# Tuning a helical minibinder against a Kamptonema cupin

The starting design is a 70-residue minibinder that lays its second and third helices against the strands of a cupin domain-containing protein from Kamptonema. Every structure and outcome here comes from computational prediction, with nothing measured at the bench.

Target sequence, possibly a single domain: MKSLPILEKTAIDSGEIVNVSPSQTLDNHVHASTEYMMVLEGELELAMQNPKIGWWYRKICVSGECYEIRPGWVHHVTNLSGERDAMIQRFYE

Starting binder: MKEEAEAILKEIESLIPQLSPKNQRIQQQSLDYLKSKFDKAVTGGKEDFKRRMTAATAIRDFIKGLVANQ

Computed backbone of the complex, before any changes:
């Protein structure tokens, strides 16, 4: 699936740039607002759990793309490289 | 190569003032990140430059979306 631009959203409340070390998984978390994750460097696996049915969806996220994570979806990311850092930028509505 | 980096940074610099004050602060972090990465390009090769341009393009496009939707 193509990354979605943030053209339909009105505001960003906060943002951060995060380094993900080789093979590191950033722990599960969930937000009441939409998160947008931009991959600045590297490749990561994004895992997201649909809160209504409990199923996990996994997607390989590549540099230069932006991914929308819906409110209420528990999610984590894993740097798939054992050798290189990945960099992501997260924005929250 | 260096001209492309300067051009995209300049474009981002022109977009940021069009955002709300809060979003200007948030996106200034993105610009500062890019400037730091391009400053380190003195030691990088073609692949490092390409990666930095990919990040810059993603950031520029994200900010353009924010401007378009405010």
């Amino acid at each position: 699936m193509k990354s979605l631009p943030i053209l339909e959203k009105t505001a960003i409340d906060s943002g951060e740039i995060v380094n993900v070390s080789p093979s590191q998984t950033l722990d599960n978390h969930v937000h009441a607002s939409t998160e947008y994750m931009m991959v600045l460097e590297g490749e990561l696996e994004l895992a997201m759990q649909n809160p209504k049915i409990g199923w996990w969806y996994r997607k390989i996220c590549v540099s230069g793309e932006c991914y929308e994570i819906r409110p209420g979806w528990v999610h984590h990311v894993t740097n798939l490289s054992g050798e290189r850092d990945a960099m992501i930028q997260r924005f929250y509505e | 190569m260096k001209e492309e980096a300067e051009a995209i940074l300049k474009e981002i610099e022109s977009l940021i003032p069009q955002l709300s004050p809060k979003n200007q602060r948030i996106q200034q972090q993105s610009l500062d990140y890019l400037k730091s990465k391009f400053d380190k390009a003195v030691t990088g090769g073609k692949e490092d430059f390409k990666r930095r341009m990919t990040a810059a393009t993603a950031i520029r496009d994200f900010i353009k979306g924010l401007v378009a939707n405010q």

The binder's I26, Q27 and F62 gather around the target's F91, with F62 also reaching I12, M38 and C66. Binder residues Y33, A55 and I59 cover the target's L40. Polar links run from the binder's K22, S30 and N69 to the target's D13, Q89 and L7 backbone, respectively.

Mutations are always in the binder, and each mutant is built from and compared with the current lead, the best design so far.

## 1. Q29L, R51Q and N69S

Predicted affinity is lower for this mutant. In the starting design, Q29 and R51 only graze the target, while N69 hydrogen-bonds to the target's L7 backbone. Serine may be too short for that bond, but the mutant cannot be placed reliably and no mutation can be singled out.

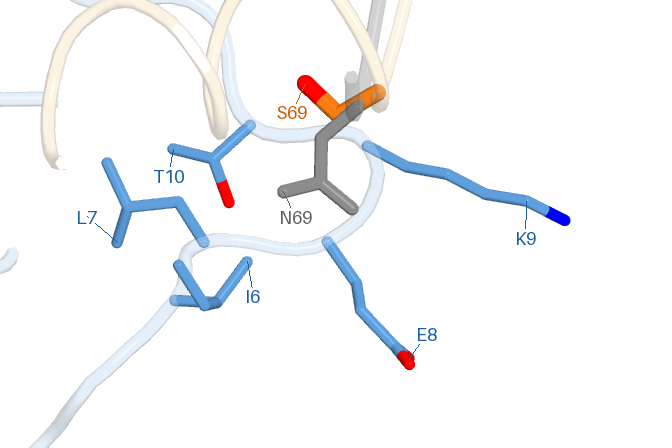
N69S beside target residues I6 to K10's neighbors L7, E8 and K9, with the old side chain gray, the new one orange and the target blue. Here and below, any dashes link polar atoms that lie close in one sampled model; only those that persist from model to model count as bonds in the text.

## 2. G65V

G65V is predicted to diminish binding sharply. The glycine brushes the target's I6 and L7, and with valine no dependable binding pose emerges. The contacts leave the cause open.

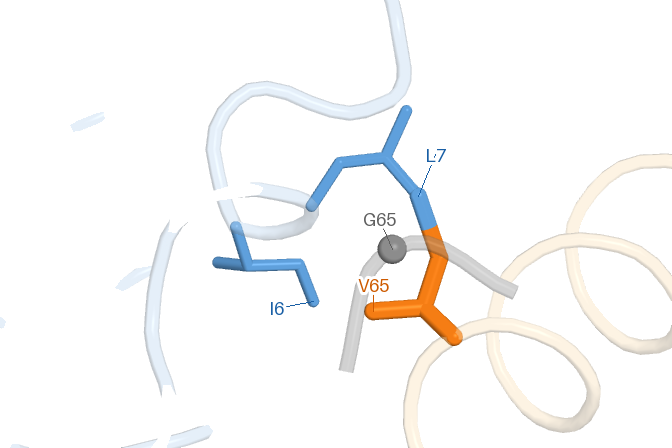
G65V near the target's I6 and L7.

## 3. Y33N, R51H and F62M

These mutations are expected to hurt badly. They remove the aromatic rings that cover the target's I17 and L40 (Y33) and its F91 patch (F62). Lost nonpolar packing is a plausible cause, though the mutant's placement is uncertain and R51H may contribute.

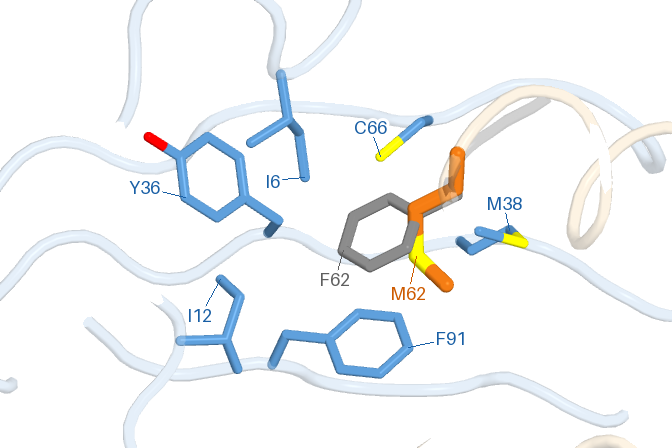
F62M, overlaid on the earlier design's pose, near the target's I12, M38, C66 and F91.

## 4. K50E

Predicted affinity is essentially unchanged. Neither lysine nor glutamate keeps in touch with the target, which probably explains why reversing the charge matters so little. The starting design remains the current lead.

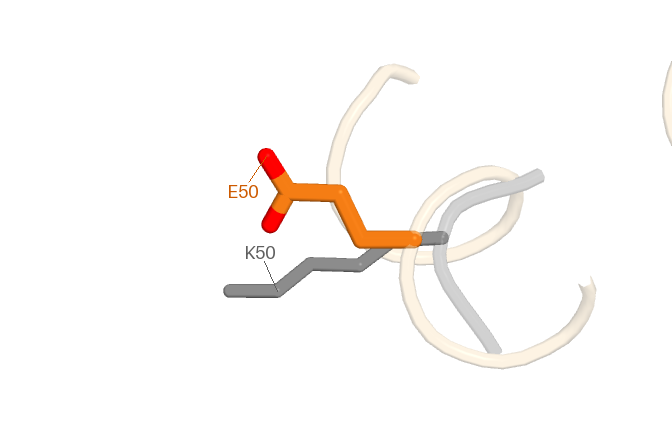
K50E, with no target residue close enough to draw.

## 5. Q27M

Q27M is predicted to boost binding and becomes the current lead. Both side chains rest against the target's F91. Methionine replaces a polar amide with a flexible, nonpolar thioether, probably a better partner for an aromatic ring.

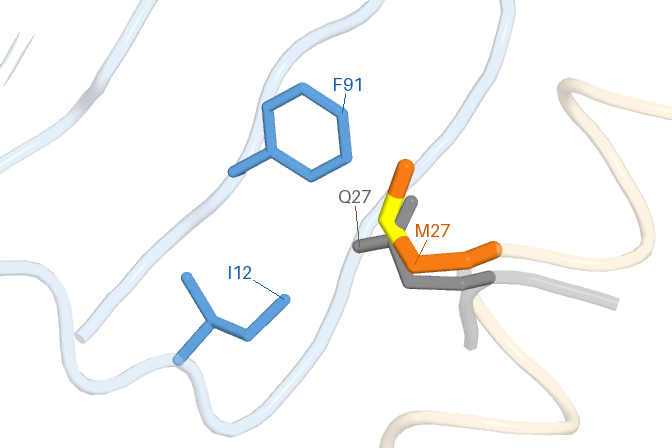
Q27M beside the target's I12 and F91.

## 6. A58N

This mutation is expected to hurt. Alanine fits against the target's M38 and G64, whereas asparagine leaves M38 and hydrogen-bonds to the target's S63 backbone. The binder's I26 gains a backbone hydrogen bond to target Q89, but Y33 loses target I17 and A55 loses target L40. The larger side chain seems to shift the binder, sacrificing valuable packing.

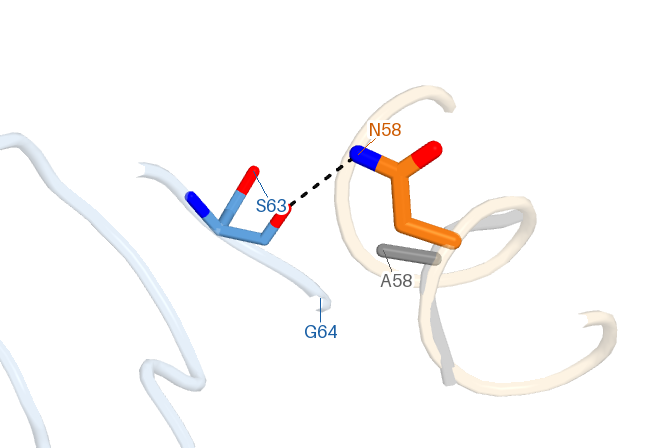
A58N near the target's S63 and G64, with the old binder overlaid on the new pose.

## 7. K22H, I59L and N69D

Predicted affinity is far lower, and the mutant has no well-defined pose. In the current lead, these positions meet the target's D13, L40 and K9, respectively. Histidine, usually uncharged, would replace lysine poorly in the salt bridge to D13, but any of the mutations could be responsible.

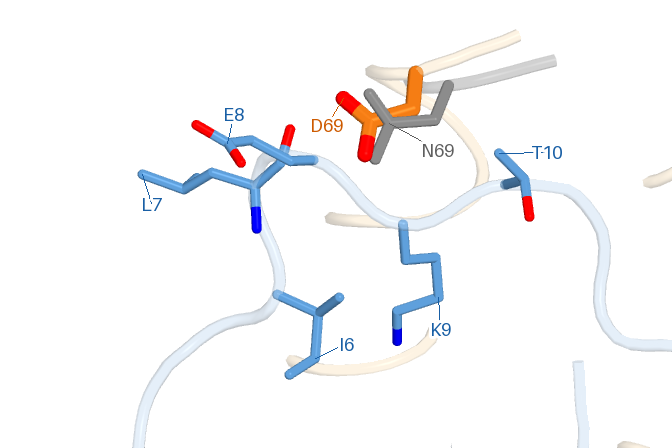
N69D beside target residues 6 to 10, including K9.

## 8. N69Y

N69Y is predicted to diminish binding. Asparagine lies against the target's K9, while tyrosine spreads across L7, E8 and T10. The contacts do not explain the loss, but covering more surface does not guarantee a better design.

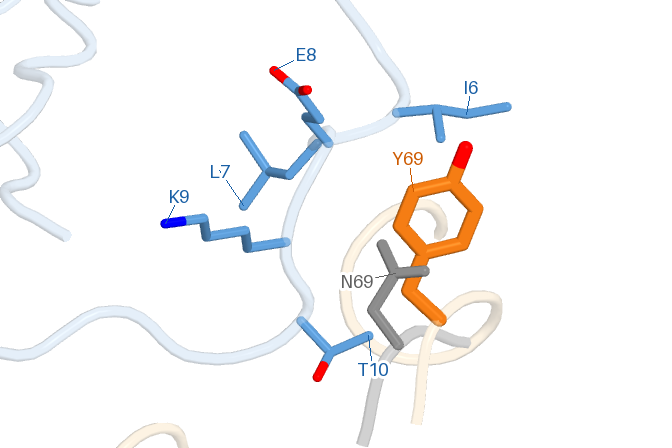
N69Y beside the target's L7, E8, K9 and T10.

## 9. Y33L

Predicted affinity falls steeply. Tyrosine spans the target's I17, L40 and M87, and leucine no longer reaches L40. The binder's R52 also loses its salt bridge to target E41, although R51 gains a backbone hydrogen bond to target S63. This patch appears to need the ring's reach as well as its nonpolar surface.

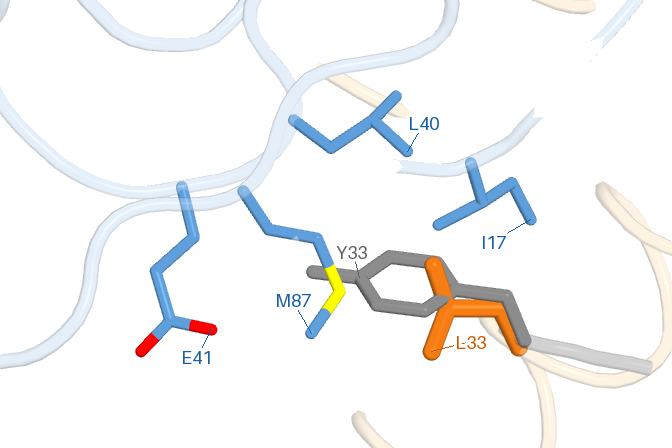
Y33L among the target's I17, L40, E41 and M87.

## 10. G65V

This time G65V is expected to help, and it joins Q27M in the current lead. Glycine makes no lasting contact here, while valine settles against the target's L7, a natural nonpolar pairing. The same mutation was strongly disfavored in mutant 2, which lacked only Q27M. Perhaps M27 seats the binder so that valine fits.

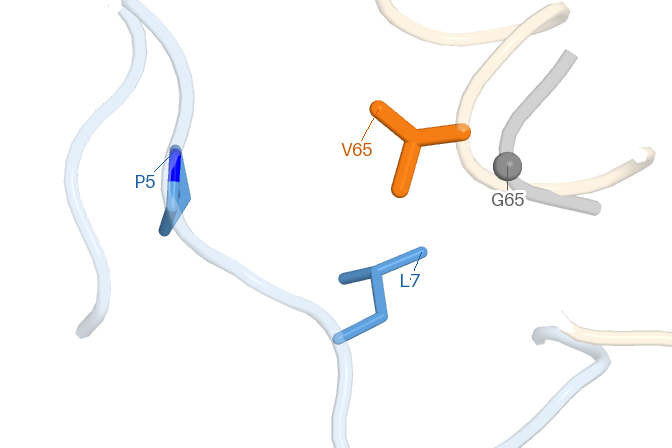
G65V near the target's P5 and L7.

## 11. D48E

Predicted binding holds steady. Glutamate keeps the charge and adds a little length, but neither residue engages the target consistently.

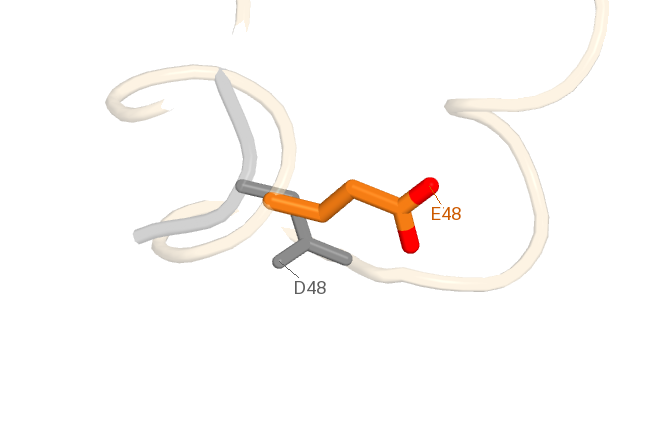
D48E, with no target residue within drawing range.

## 12. K46L

K46L is expected to make little difference. Leucine needs a nonpolar partner to contribute, and like the lysine, it finds no steady partner on the target.

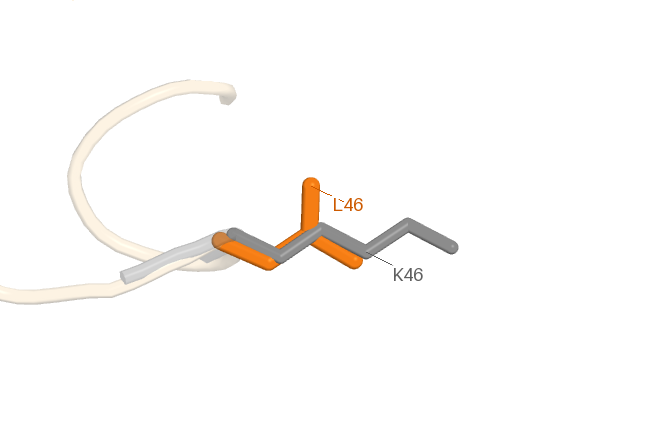
K46L, with no target residue near enough to show.

## 13. K46L, D48E and K50E

Combining these mutations leaves predicted affinity about level, and the current lead stands. Positions 46 and 50 stay clear of the interface. The binder's E48 now approaches the target's E41, but the like charges carry no evident cost.

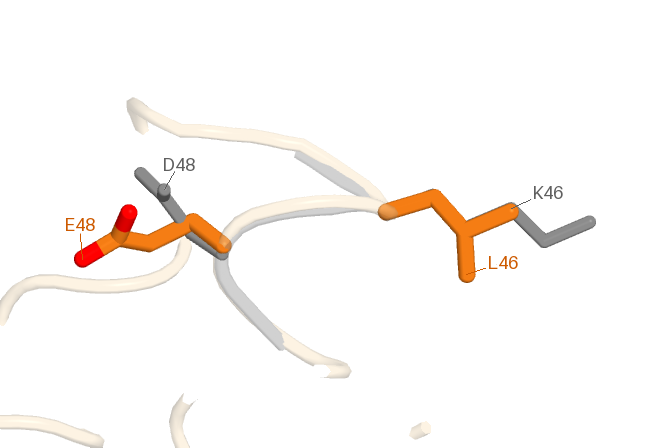
D48E and K46L, with no target residue close enough to draw.

## 14. I26A, M27F and F62M

This mutant is predicted to diminish binding greatly. All the replaced residues touch the target's F91, and I26 and F62 also cover I12. Reshaping them together may dismantle that cluster, but with no trustworthy pose, their separate effects are unknown.

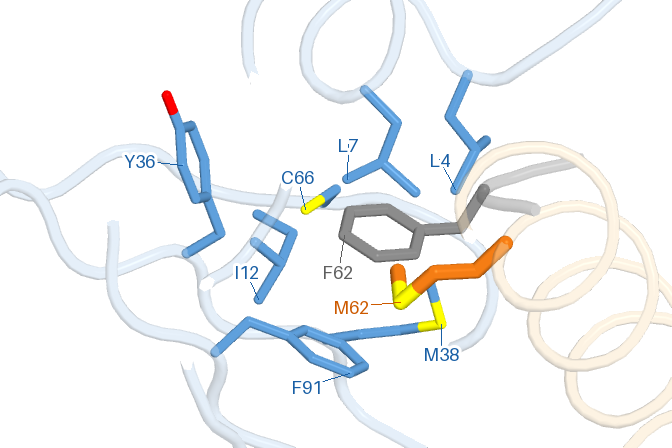
F62M near the target's L7, I12, M38, C66 and F91.

## 15. D61M

D61M is expected to hurt considerably. Neither side chain holds a contact with the target, and the only new interaction is a hydrogen bond from binder Y33 to target E41. The contacts do not account for so large a loss.

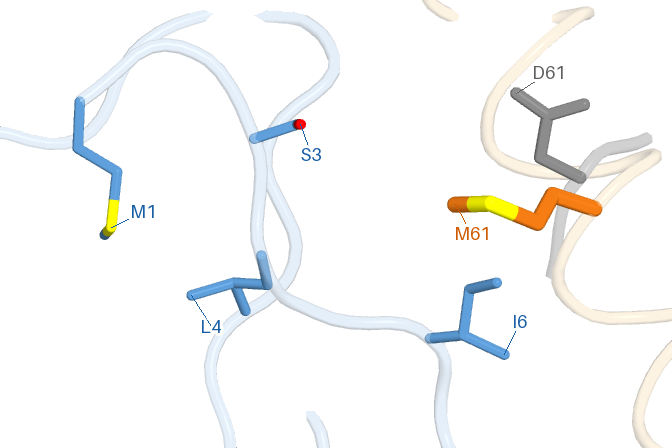
D61M near the target's M1, S3, L4 and I6.

## 16. K22N

Predicted affinity is lower with K22N. Lysine lies along the target's D13 and forms a salt bridge with it. The shorter, neutral asparagine instead hydrogen-bonds to the target backbone at I12 and D13, and the binder's Y33 loses target M87. The charge pair seems worth more than those backbone bonds.

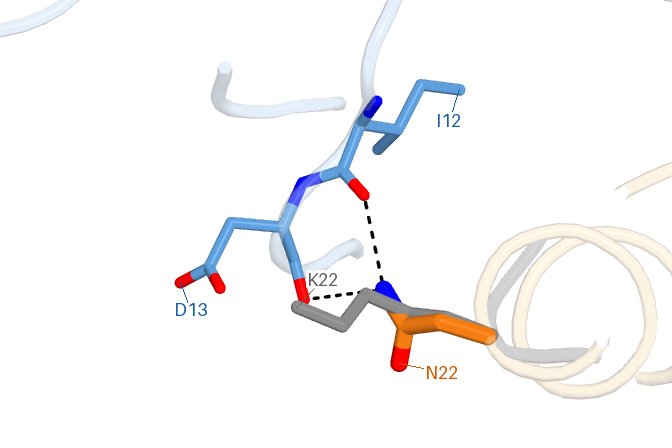
K22N beside the target's I12 and D13.

## 17. N23Q, F49Y and R52F

Together these mutations are predicted to boost binding, and all enter the current lead. Position 23 gives up a hydrogen bond to the target's I12 backbone, position 52 loses its salt bridge to target E41, and position 49 stays out of contact.

The gains lie elsewhere: binder I26 meets target D13, Q29 hydrogen-bonds to the target's G15 backbone, and R51 rests on target E41, although L66 leaves target I12. A resettled interface may explain the improvement, but no single mutation can take the credit.

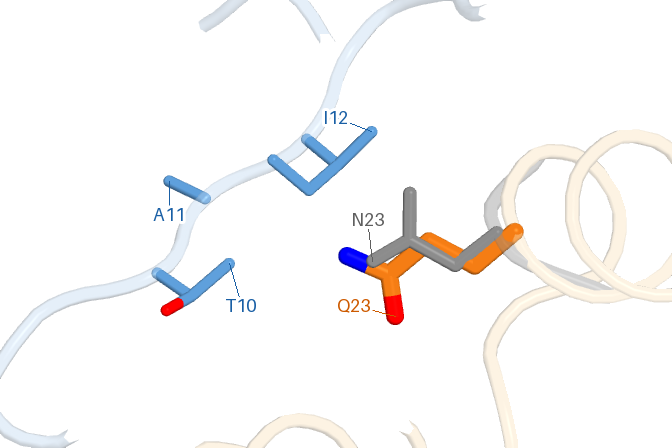
N23Q near the target's T10, A11 and I12.

## 18. Q29L, F62W and L66I

Predicted affinity is much lower. Leucine cannot make Q29's side-chain hydrogen bond to the target's G15 backbone, and I66 gives up L66's contact with target T10. W62 keeps phenylalanine's partners and adds the target's P5 and Y36, while the binder's V65 loses target L7. The larger ring may displace neighboring contacts, though its effect is not isolated.

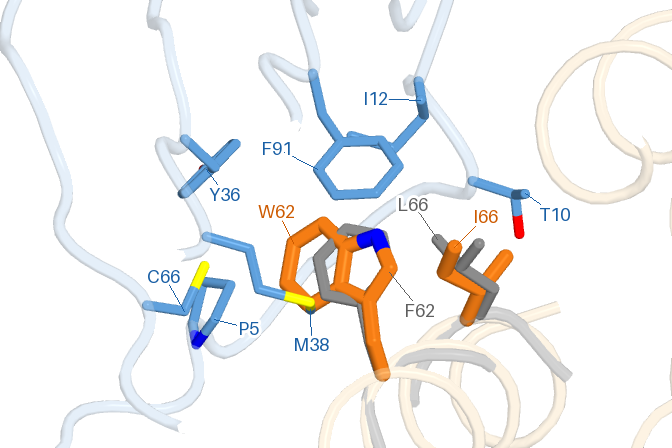
F62W and L66I among the target's P5, T10, I12, Y36, M38, C66 and F91.

## 19. A55G

A55G is expected to hurt. Without alanine's methyl group, this position only skims the target's L40, and the binder's F62 loses target C66. Salt bridges appear from binder K37 to target E41 and from binder D48 to target R84, though binder K40 also nears R84's like charge. The new bridges apparently cannot offset the looser packing, and glycine may also weaken the helix.

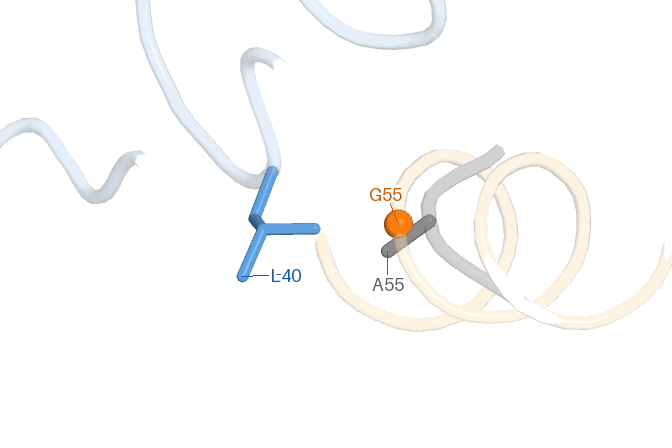
A55G beside the target's L40.

## The final design

The best design is mutant 17, carrying N23Q, Q27M, F49Y, R52F and G65V. Its interface is modelled with confidence, and it is predicted to bind far better than the starting design.

Final binder: MKEEAEAILKEIESLIPQLSPKQQRIMQQSLDYLKSKFDKAVTGGKEDYKRFMTAATAIRDFIKVLVANQ

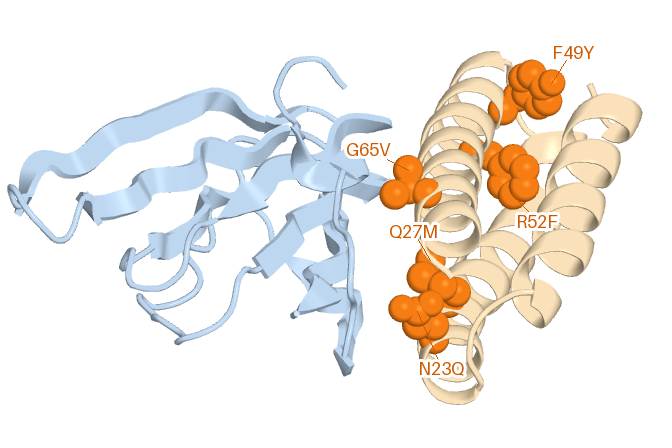
The final complex, with the target pale blue, the binder pale orange and side chains that differ from the start as orange spheres.

## What this target wants

The predictions favor close nonpolar packing on two patches of the target. Around its I12, M38 and F91, the binder uses I26, M27 and F62, with methionine preferred to glutamine at 27. Every mutant replacing F62 fares much worse, though each carries other mutations. Around the target's I17, L40 and M87, the predictions favor the broad ring of Y33, accompanied by A55 and I59. Alanine beats glycine at 55 and asparagine at 58, and V65 helps at the target's L7 when M27 is present.

Among polar contacts, the positive charge of binder K22 facing target D13 has the clearest support. The binder's Q29 and S30 also hydrogen-bond to the target's G15 backbone and Q89, though neither is tested alone.

The predictions argue against shortening Y33, placing tyrosine at 69 or methionine at 61, and trading snug packing for extra polar bonds. The changes tried at binder positions 46, 48 and 50 are tolerated but bring no predicted gain.